User: What is the target?

Reply: It is a 5'-deoxynucleotidase from the green algal family Chlorellaceae, possibly just one domain of it.

User: And the site? I'm starting with an 88-residue minibinder.

Target: MTEQQPSSSARAAAAAAAMPSAAQAIEFLTLLQHLKTQKRTGWVKRGVAGPESIADHMYRMGLMAMLVQGTQYDYHRCIKLALVHDVAEAIVGDITPTCGVSDADKFQLEAAAVQRIKAMLGGACLAGEEIEALWHEYEQGQSPEARLVKDFDKLEMILQAHEYEGAQGKVLQEFFDSTAGKWRTELGQSWAEEIYARRRQRQQQQQAAEASGGAAAAAENGAER

Starting binder: MDEEIRRELEEFVEEHKNVVDLLFDDEDGSAAIFFSEDGKELLALIRPDGTATLARAFEPEDEEVREAVDRLIEFLEERGFSVDELLA

Backbone model:
């Protein structure tokens, strides 16, 4: 036995010092509940029925990150970035470009919210430190992982827009227009092209159905090709 | 941040300490005020340039929280701040 291990009591005490208290943890998790209930503002403003929550968006991005295993990307970090990037919205809400808030003001609001979350978890908490660091990494958008997760944010949105268009008969072109030409990675562009291709195919099928009697086809969503 | 405004904000927070908390940012001189209701929070960011933004992820229902928010807005407007309210 060449390496001395701390006692189980000392290890437990050290772990407790690096963790939030139970009260702090539950307070943080209670704050996060709002991400599960807050609907994404862009969909709400367009009258989308049953719109995804902020947490739904973040969850799907986490699974998108799992798909990049075996590439140059650190997929563990991509998962963490996806889960953390919108955490400030639990406090400040989903601020969109149409809210009339400058990018600098939005950053300042969200940074204050992240500092509040870190304080809520306690000043020595490893998780609070990592949440802050990941949020800044995402906002700066310079690391390979942050660039990819910035693309995942836009990809999740246009995939969701395509899904809403098909299910609800809406036209959500502005979400595709706002992201055109803004892909930061080759992988992001590649997945965007697949979404565009599926969207074009659906639009062609809808146009054909409308020419032959389209109101019935729209009403029978699950029966349509 | 003006020392008198800073002192008055600290007094406001103490008067409402059950539902209000305050952080000062020493680098840019801003103050962030957090209002808490049943584990939900909203934020008022107060800047040295005389602007303030109230960002609400939710609309408060608790009367103590609503009164504290109204009192802060009145305090800021009386001192010439331009207050912008964001509703999520």
């Amino acid at each position: 036995m060449t390496e001395q291990q701390p006692s189980s009591s000392a290890r437990a005490a050290a772990a407790a010092a690096a963790m939030p208290s139970a009260a702090q943890a539950i307070e943080f998790l209670t704050l996060l509940q709002h991400l599960k209930t807050q609907k994404r503002t862009g969909w709400v403003k367009r009258g989308v029925a049953g719109p995804e929550s902020i947490a739904d968006h973040m969850y799907r991005m986490g699974l998108m990150a799992m798909l990049v295993q075996g590439t140059q990307y650190d997929y563990h970090r991509c998962i963490k970035l996806a889960l953390v990037h919108d955490v400030a919205e639990a406090i400040v809400g989903d601020i969109t470009p149409t809210c009339g808030v400058s990018d600098a003001d939005k950053f300042q609001l969200e940074a204050a919210a992240v500092q509040r979350i870190k304080a809520m978890l306690g000043g020595a908490c490893l998780a609070g430190e990592e949440i802050e660091a990941l949020w800044h990494e995402y906002e700066q958008g310079q690391s390979p992982e942050a660039r990819l997760v910035k693309d995942f944010d836009k990809l999740e949105m246009i995939l969701q827009a395509h899904e809403y268009e098909g299910a609800q008969g809406k036209v959500l072109q502005e979400f595709f227009d706002s992201t055109a030409g803004k892909w930061r990675t080759e992988l992001g562009q590649s997945w965007a092209e697949e979404i565009y291709a599926r969207r074009r195919q659906r639009q062609q099928q809808q146009q054909a159905a409308e020419a032959s009697g389209g109101a019935a086809a729209a009403a029978e969503n699950g029966a349509e090709r | 941040m003006d020392e008198e405004i800073r002192r008055e904000l600290e007094e406001f927070v103490e008067e409402h300490k059950n539902v209000v908390d305050l952080l000062f940012d020493d680098e840019d001189g801003s103050a962030a005020i957090f209002f808490s209701e049943d584990g939900k929070e909203l934020l008022a960011l107060i800047r040295p340039d005389g602007t303030a933004t109230l960002a609400r992820a939710f609309e408060p229902e608790d009367e103590e929280v609503r009164e504290a928010v109204d009192r802060l807005i009145e305090f800021l407007e009386e001192r010439g701040f331009s207050v912008d309210e964001l509703l999520a």

Reply: The site is mostly helical, with a loop stretch around the target's Gly93, and the binder meets it mainly with its strands. All structures and binding effects here are computed predictions, not measurements. Each round changes the template, meaning the best design so far, and is compared with it.

User: Does D38S+R47H favour binding or disfavour it?

Reply: Disfavours it, in the prediction. The binder's strand residue Arg47 forms a salt bridge with the target's Asp105 and a hydrogen bond with Gln108; the shorter histidine only grazes them. Loop position 38 skims the target's Thr30 either way, so losing arginine is the likelier cause.

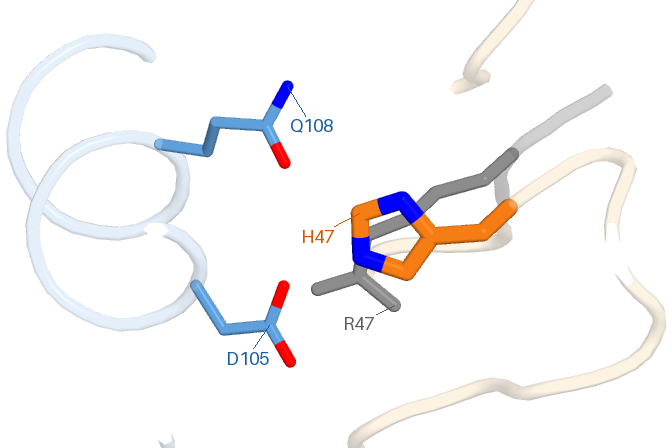
R47H beside the target's Asp105 and Gln108, with the old side chain gray, the new one orange and target residues blue. These views use one predicted model apiece and draw its polar contacts as dashes; the text follows the consensus of the predictions, so the two can differ.

User: Is A32F+E41Q+D70S something I'd regret ordering, binding-wise?

Reply: Probably; predicted binding gets much worse. The binder's Phe32 gains contact with the target's Gln108 and Ala112, and helix position 70 stays clear of the interface. But strand position 41 trades its salt bridge to the target's Arg116 for a hydrogen bond. That is suspicious, though this round can't separate the swaps.

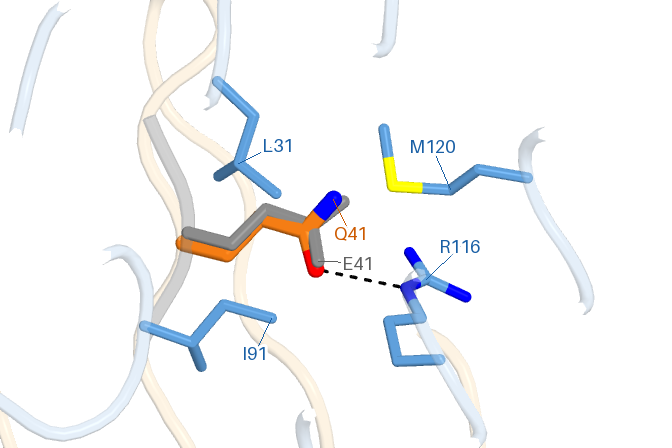
E41Q with the target's Leu31, Ile91, Arg116 and Met120.

User: True or false: relative to the template, A55L would favour binding.

Reply: False; it is expected to disfavour binding. The binder's Ala55, on a strand, rests against the target's Val92. Leucine also reaches Ile95, but the binder's Glu41 loses contact with the target's Leu31. Leucine may be too bulky here.

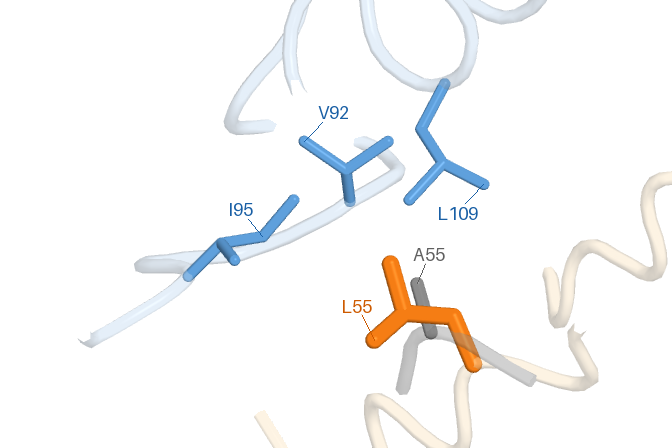
A55L with the target's Val92, Ile95 and Leu109.

User: Does F34M+E41D+L43A help or hurt?

Reply: It hurts badly in the model, which finds no reliable placement for the binder. In the template, Phe34 lies against the target's Ile91, Ala112 and Arg116, Glu41 pairs with Arg116, and Leu43 meets Leu109. Losing a ring and shortening the other side chains plausibly hollows out the interface.

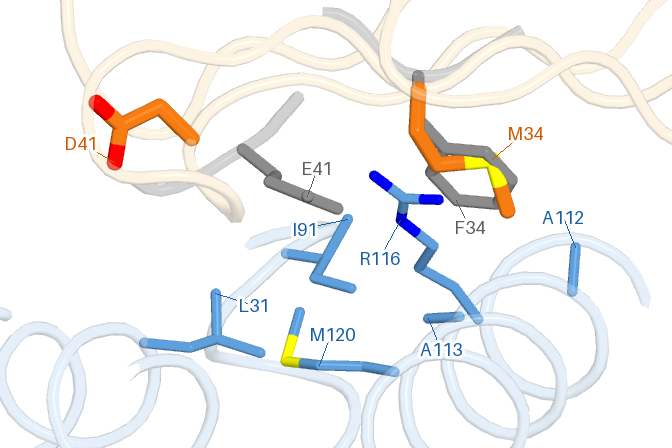
E41D and F34M laid onto the template's pose, near the target's Ile91, Ala112 and Arg116.

User: Would I regret ordering D21N+R47Q?

Reply: Probably; predicted binding falls sharply, and the docking becomes uncertain. The binder's Asp21 and Arg47 form salt bridges with the target's Arg116 and Asp105, respectively. Neutral amides can hydrogen-bond but cannot supply those charges, which may explain the loss.

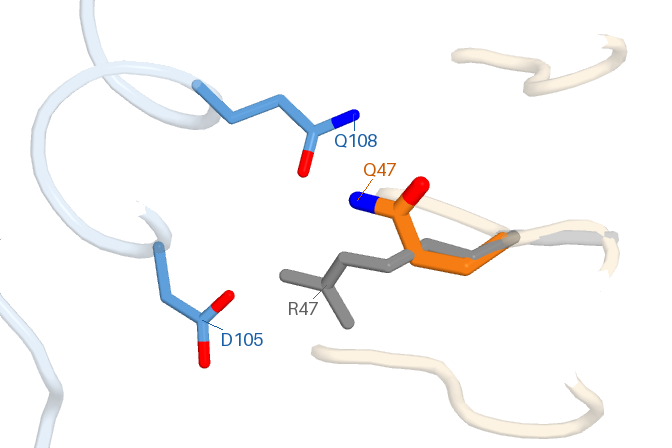
R47Q laid onto the template's pose, beside the target's Asp105 and Gln108.

User: True or false: S30A+L42F+L43N would improve on the template.

Reply: False; computed binding is far worse, and the binder sits differently. Its Leu43 lay against the target's Leu109, whereas Asn43 only brushes Val92 and Ile95. Position 42 loses a faint touch on Ile91, and position 30 has no lasting contact either way. A polar amide may suit this greasy patch poorly.

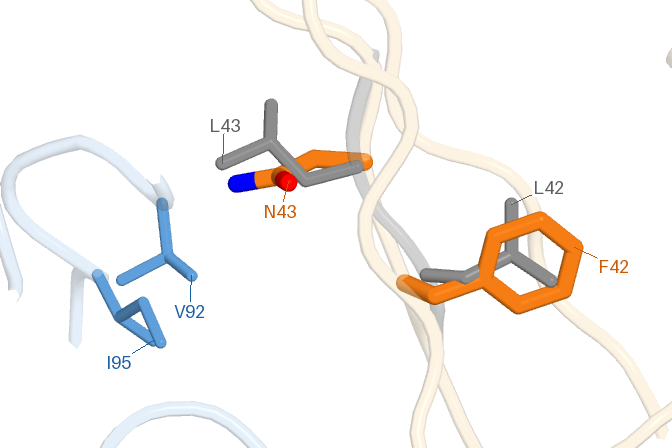
L43N and L42F near the target's Val92 and Ile95, with the old binder laid onto the new pose.

User: Does E41K favour binding or disfavour it?

Reply: Strongly disfavours it, with no dependable pose predicted. The binder's Glu41 sits near the target's like-charged Glu27, but also pairs with Arg116. Lysine would face that arginine with another positive charge, probably outweighing any relief near Glu27.

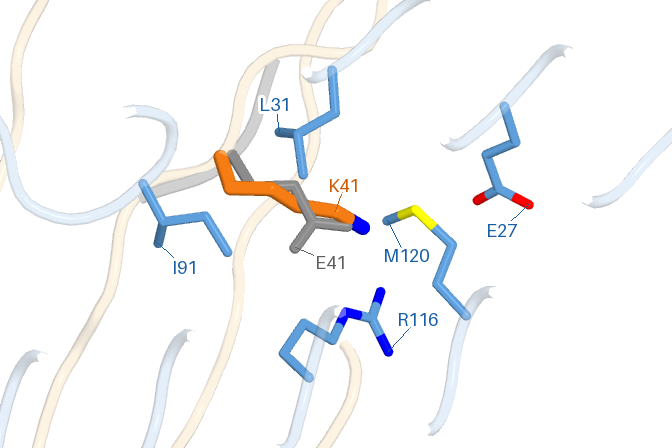
E41K laid onto the template's pose, among the target's Glu27, Leu31, Ile91, Arg116 and Met120.

User: Is F34Q+L42I+L45H an order I'd regret?

Reply: Probably; modelled binding is much weaker, with no trustworthy docking. Position 42 was marginal, but the binder's Phe34 covered the target's Ile91, Ala112 and Arg116, while Leu45 lay against Gln108 and Leu109. Polar replacements presumably cover these surfaces less well.

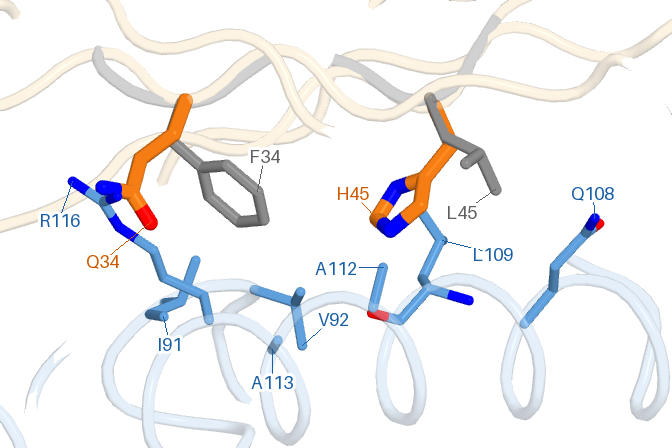
L45H and F34Q laid onto the template's pose, near the target's Ile91, Gln108, Leu109, Ala112 and Arg116.

User: True or false: E41Q alone would favour binding.

Reply: False; the prediction is far worse. The binder's Gln41 still touches the target's Leu31 and Ile91 and hydrogen-bonds to Arg116, but the salt bridge is gone. Since the shape hardly changes, the negative charge appears essential. This swap could by itself account for the second round's loss.

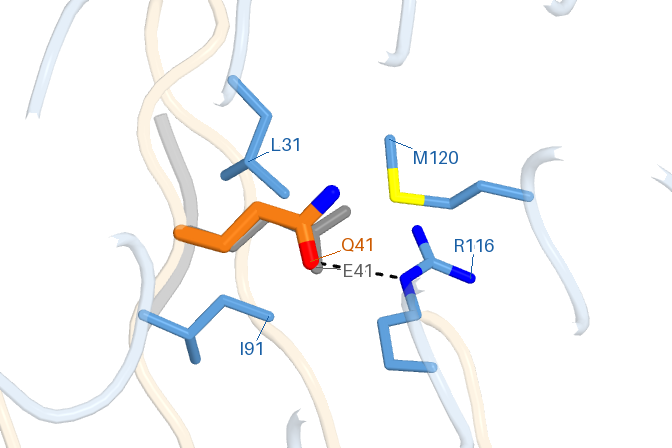
E41Q with the target's Leu31, Ile91, Arg116 and Met120.

User: Does A55V help or hurt?

Reply: It helps predicted binding, and becomes the template. Valine keeps alanine's contact with the target's Val92 and adds Leu109. The binder's Glu41 loses Leu31, as it did with A55L, so that loss alone doesn't explain leucine's result. A compact, branched side chain seems to fit this hydrophobic gap better.

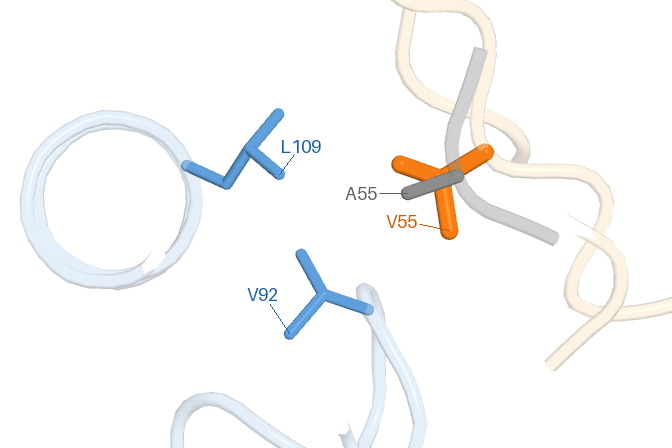
A55V with the target's Val92 and Leu109.

User: Would I regret S30D?

Reply: Probably; computed binding gets worse. The binder's Ser30, on a strand, grazes the target's Gln108. Aspartate doesn't, and the binder's nearby Asp28 loses its hydrogen bond to Gln108. Neighbouring negative charges may unsettle that loop.

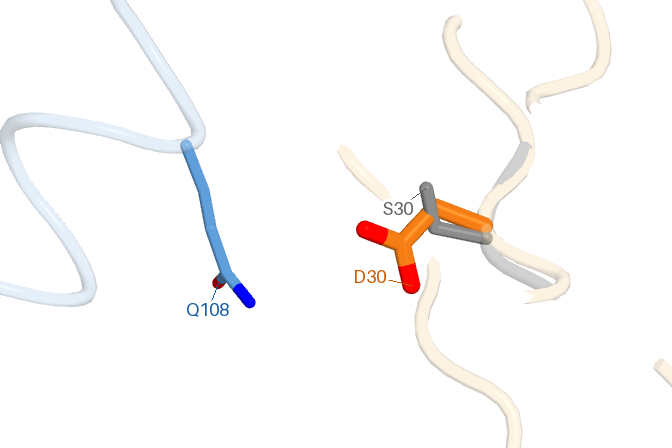
S30D beside the target's Gln108.

User: True or false: D28M+L45K+A57R would favour binding.

Reply: False; it is predicted to disfavour binding heavily. The binder's loop residue Arg57 gains hydrogen bonds to the target's Gln38 and Ala90 backbone, and leans on Ile91, which alanine only skimmed. But Met28 cannot keep aspartate's hydrogen bond to Gln108, and Lys45 retains Leu109 while losing Gln108. Those losses may outweigh the gains.

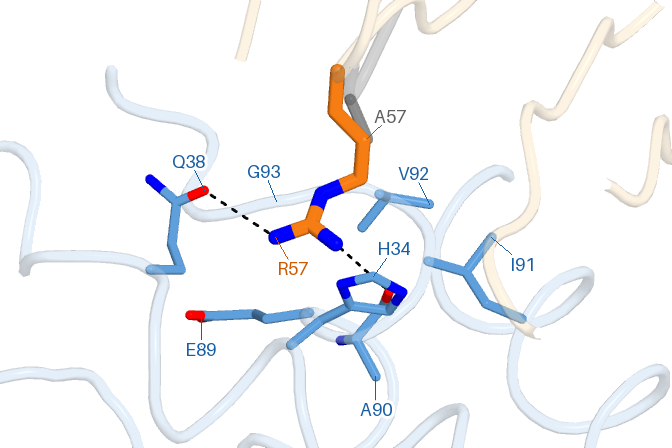
A57R with target residues including His34, Gln38, Ala90 and Ile91.

User: Does E41Y favour binding or disfavour it?

Reply: Disfavours it greatly, in the model. Tyrosine hydrogen-bonds to the target's Glu27 and Arg116 and touches Leu31, Ile91 and Met120. Yet glutamate's salt bridge disappears, and the binder's Asp21 no longer nestles against Arg116. Extra contact apparently cannot replace the charge.

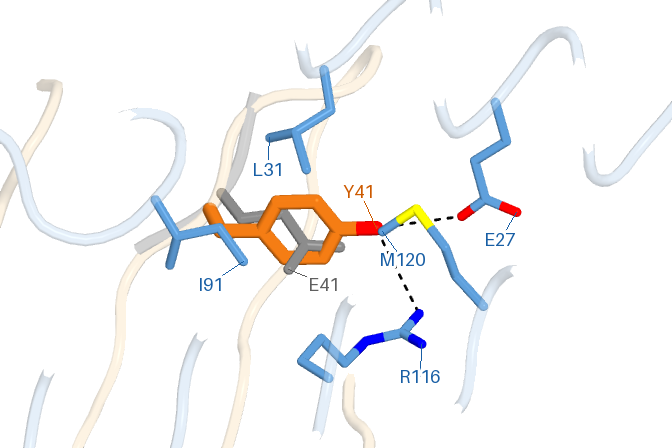
E41Y among the target's Glu27, Leu31, Ile91, Arg116 and Met120.

User: Is L87Y+A88V something I'd regret ordering?

Reply: No, predicted binding improves, and both swaps join the template. At the binder's tip, Ala88 met the target's Gly93; valine extends along that loop to Asp94 and Ile95. The binder's Leu23 and Leu43 also pick up the target's Ala119 and Ala112. Position 87 stays off the interface, so valine is the likelier contributor, though it isn't tested alone.

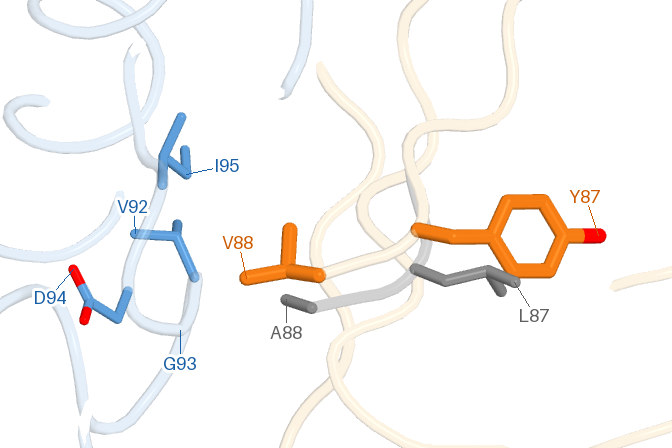
A88V and L87Y beside the target's Val92, Gly93, Asp94 and Ile95.

User: True or false: F34W+L45H+V55Y would beat the template.

Reply: False; expected binding is far worse, with no convincing pose. In the template, Phe34 meets the target's Arg116, Leu45 meets Gln108 and Leu109, and Val55 meets Val92 and Leu109. Larger rings may crowd this face, and histidine adds polarity, but no single swap can be blamed.

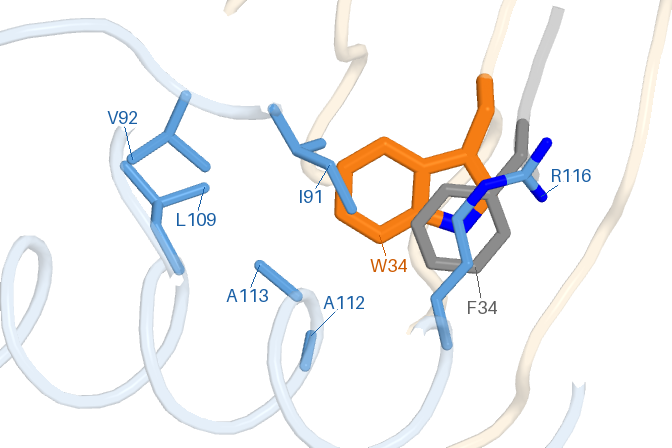
F34W laid onto the template's pose, near the target's Ile91, Ala112 and Arg116.

User: Does V20A+I33V+S36K help or hurt?

Reply: It helps, by prediction, and all three swaps enter the template. The binder's Ser36 only brushed the target's Arg116, whereas the longer, positive lysine forms a salt bridge with Glu27. Ala20 now grazes Arg116, and position 33 stays out of contact. The new bridge is a plausible cause, though not isolated.

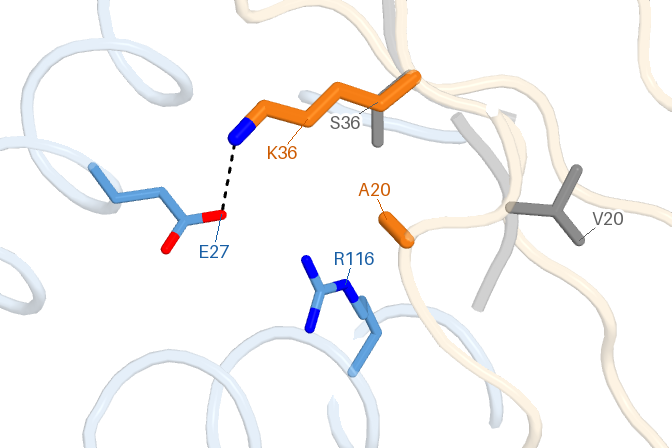
S36K and V20A with the target's Glu27 and Arg116.

User: Would I regret D21W+S30Q?

Reply: Probably; modelled binding gets worse. The binder's Trp21 still lies against the target's Arg116 but lacks aspartate's salt bridge. Gln30 skims Gln108 as serine did, while the binder's Asp28 loses its hydrogen bond there. That also happened with S30D, so size at position 30 may matter more than charge.

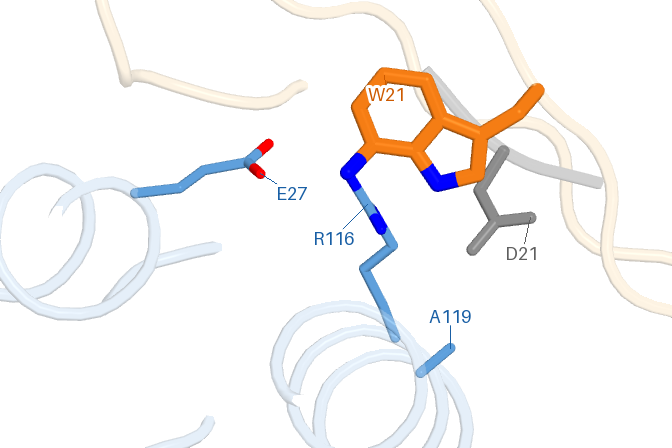
D21W with the target's Glu27, Arg116 and Ala119.

User: Which design is best overall?

Reply: The one carrying V20A+I33V+S36K+A55V+L87Y+A88V. It is predicted to bind far better than the start, with a confidently modelled interface.

Final binder: MDEEIRRELEEFVEEHKNVADLLFDDEDGSAAVFFKEDGKELLALIRPDGTATLVRAFEPEDEEVREAVDRLIEFLEERGFSVDELYV

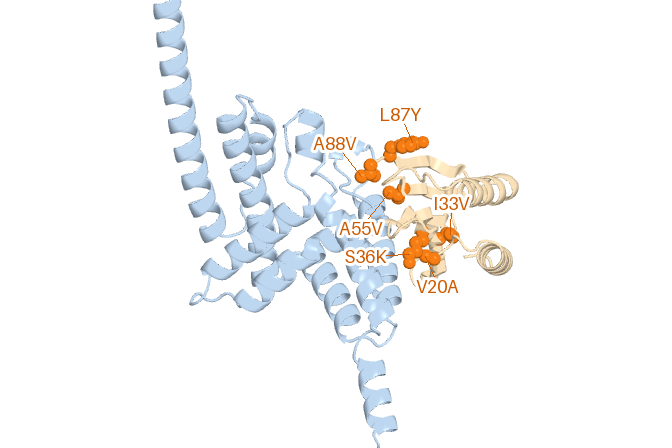
The final complex, with the target pale blue, the binder pale orange and side chains that differ from the start as orange spheres.

User: So what does this target want from a binder?

Reply: The predictions favour negative charge facing the target's Arg116, most clearly from the binder's Glu41, supported by Asp21. They also favour designs with Lys36 opposite the target's Glu27, and with Asp28 and Arg47 hydrogen-bonding to Gln108.

The target's Ile91, Val92, Leu109 and Ala112 appear to want well-fitted hydrophobic partners: the binder's Phe34, Leu43, Leu45 and Val55. Its Leu86 and Val88 extend that cover to the loop around the target's Ile95.

On the binder, avoid neutralising or reversing the charge at 41, going as large as leucine at 55, or crowding Asp28 from position 30. Polar swaps at 34, 43 and 45 also look risky, though they are only seen in combinations.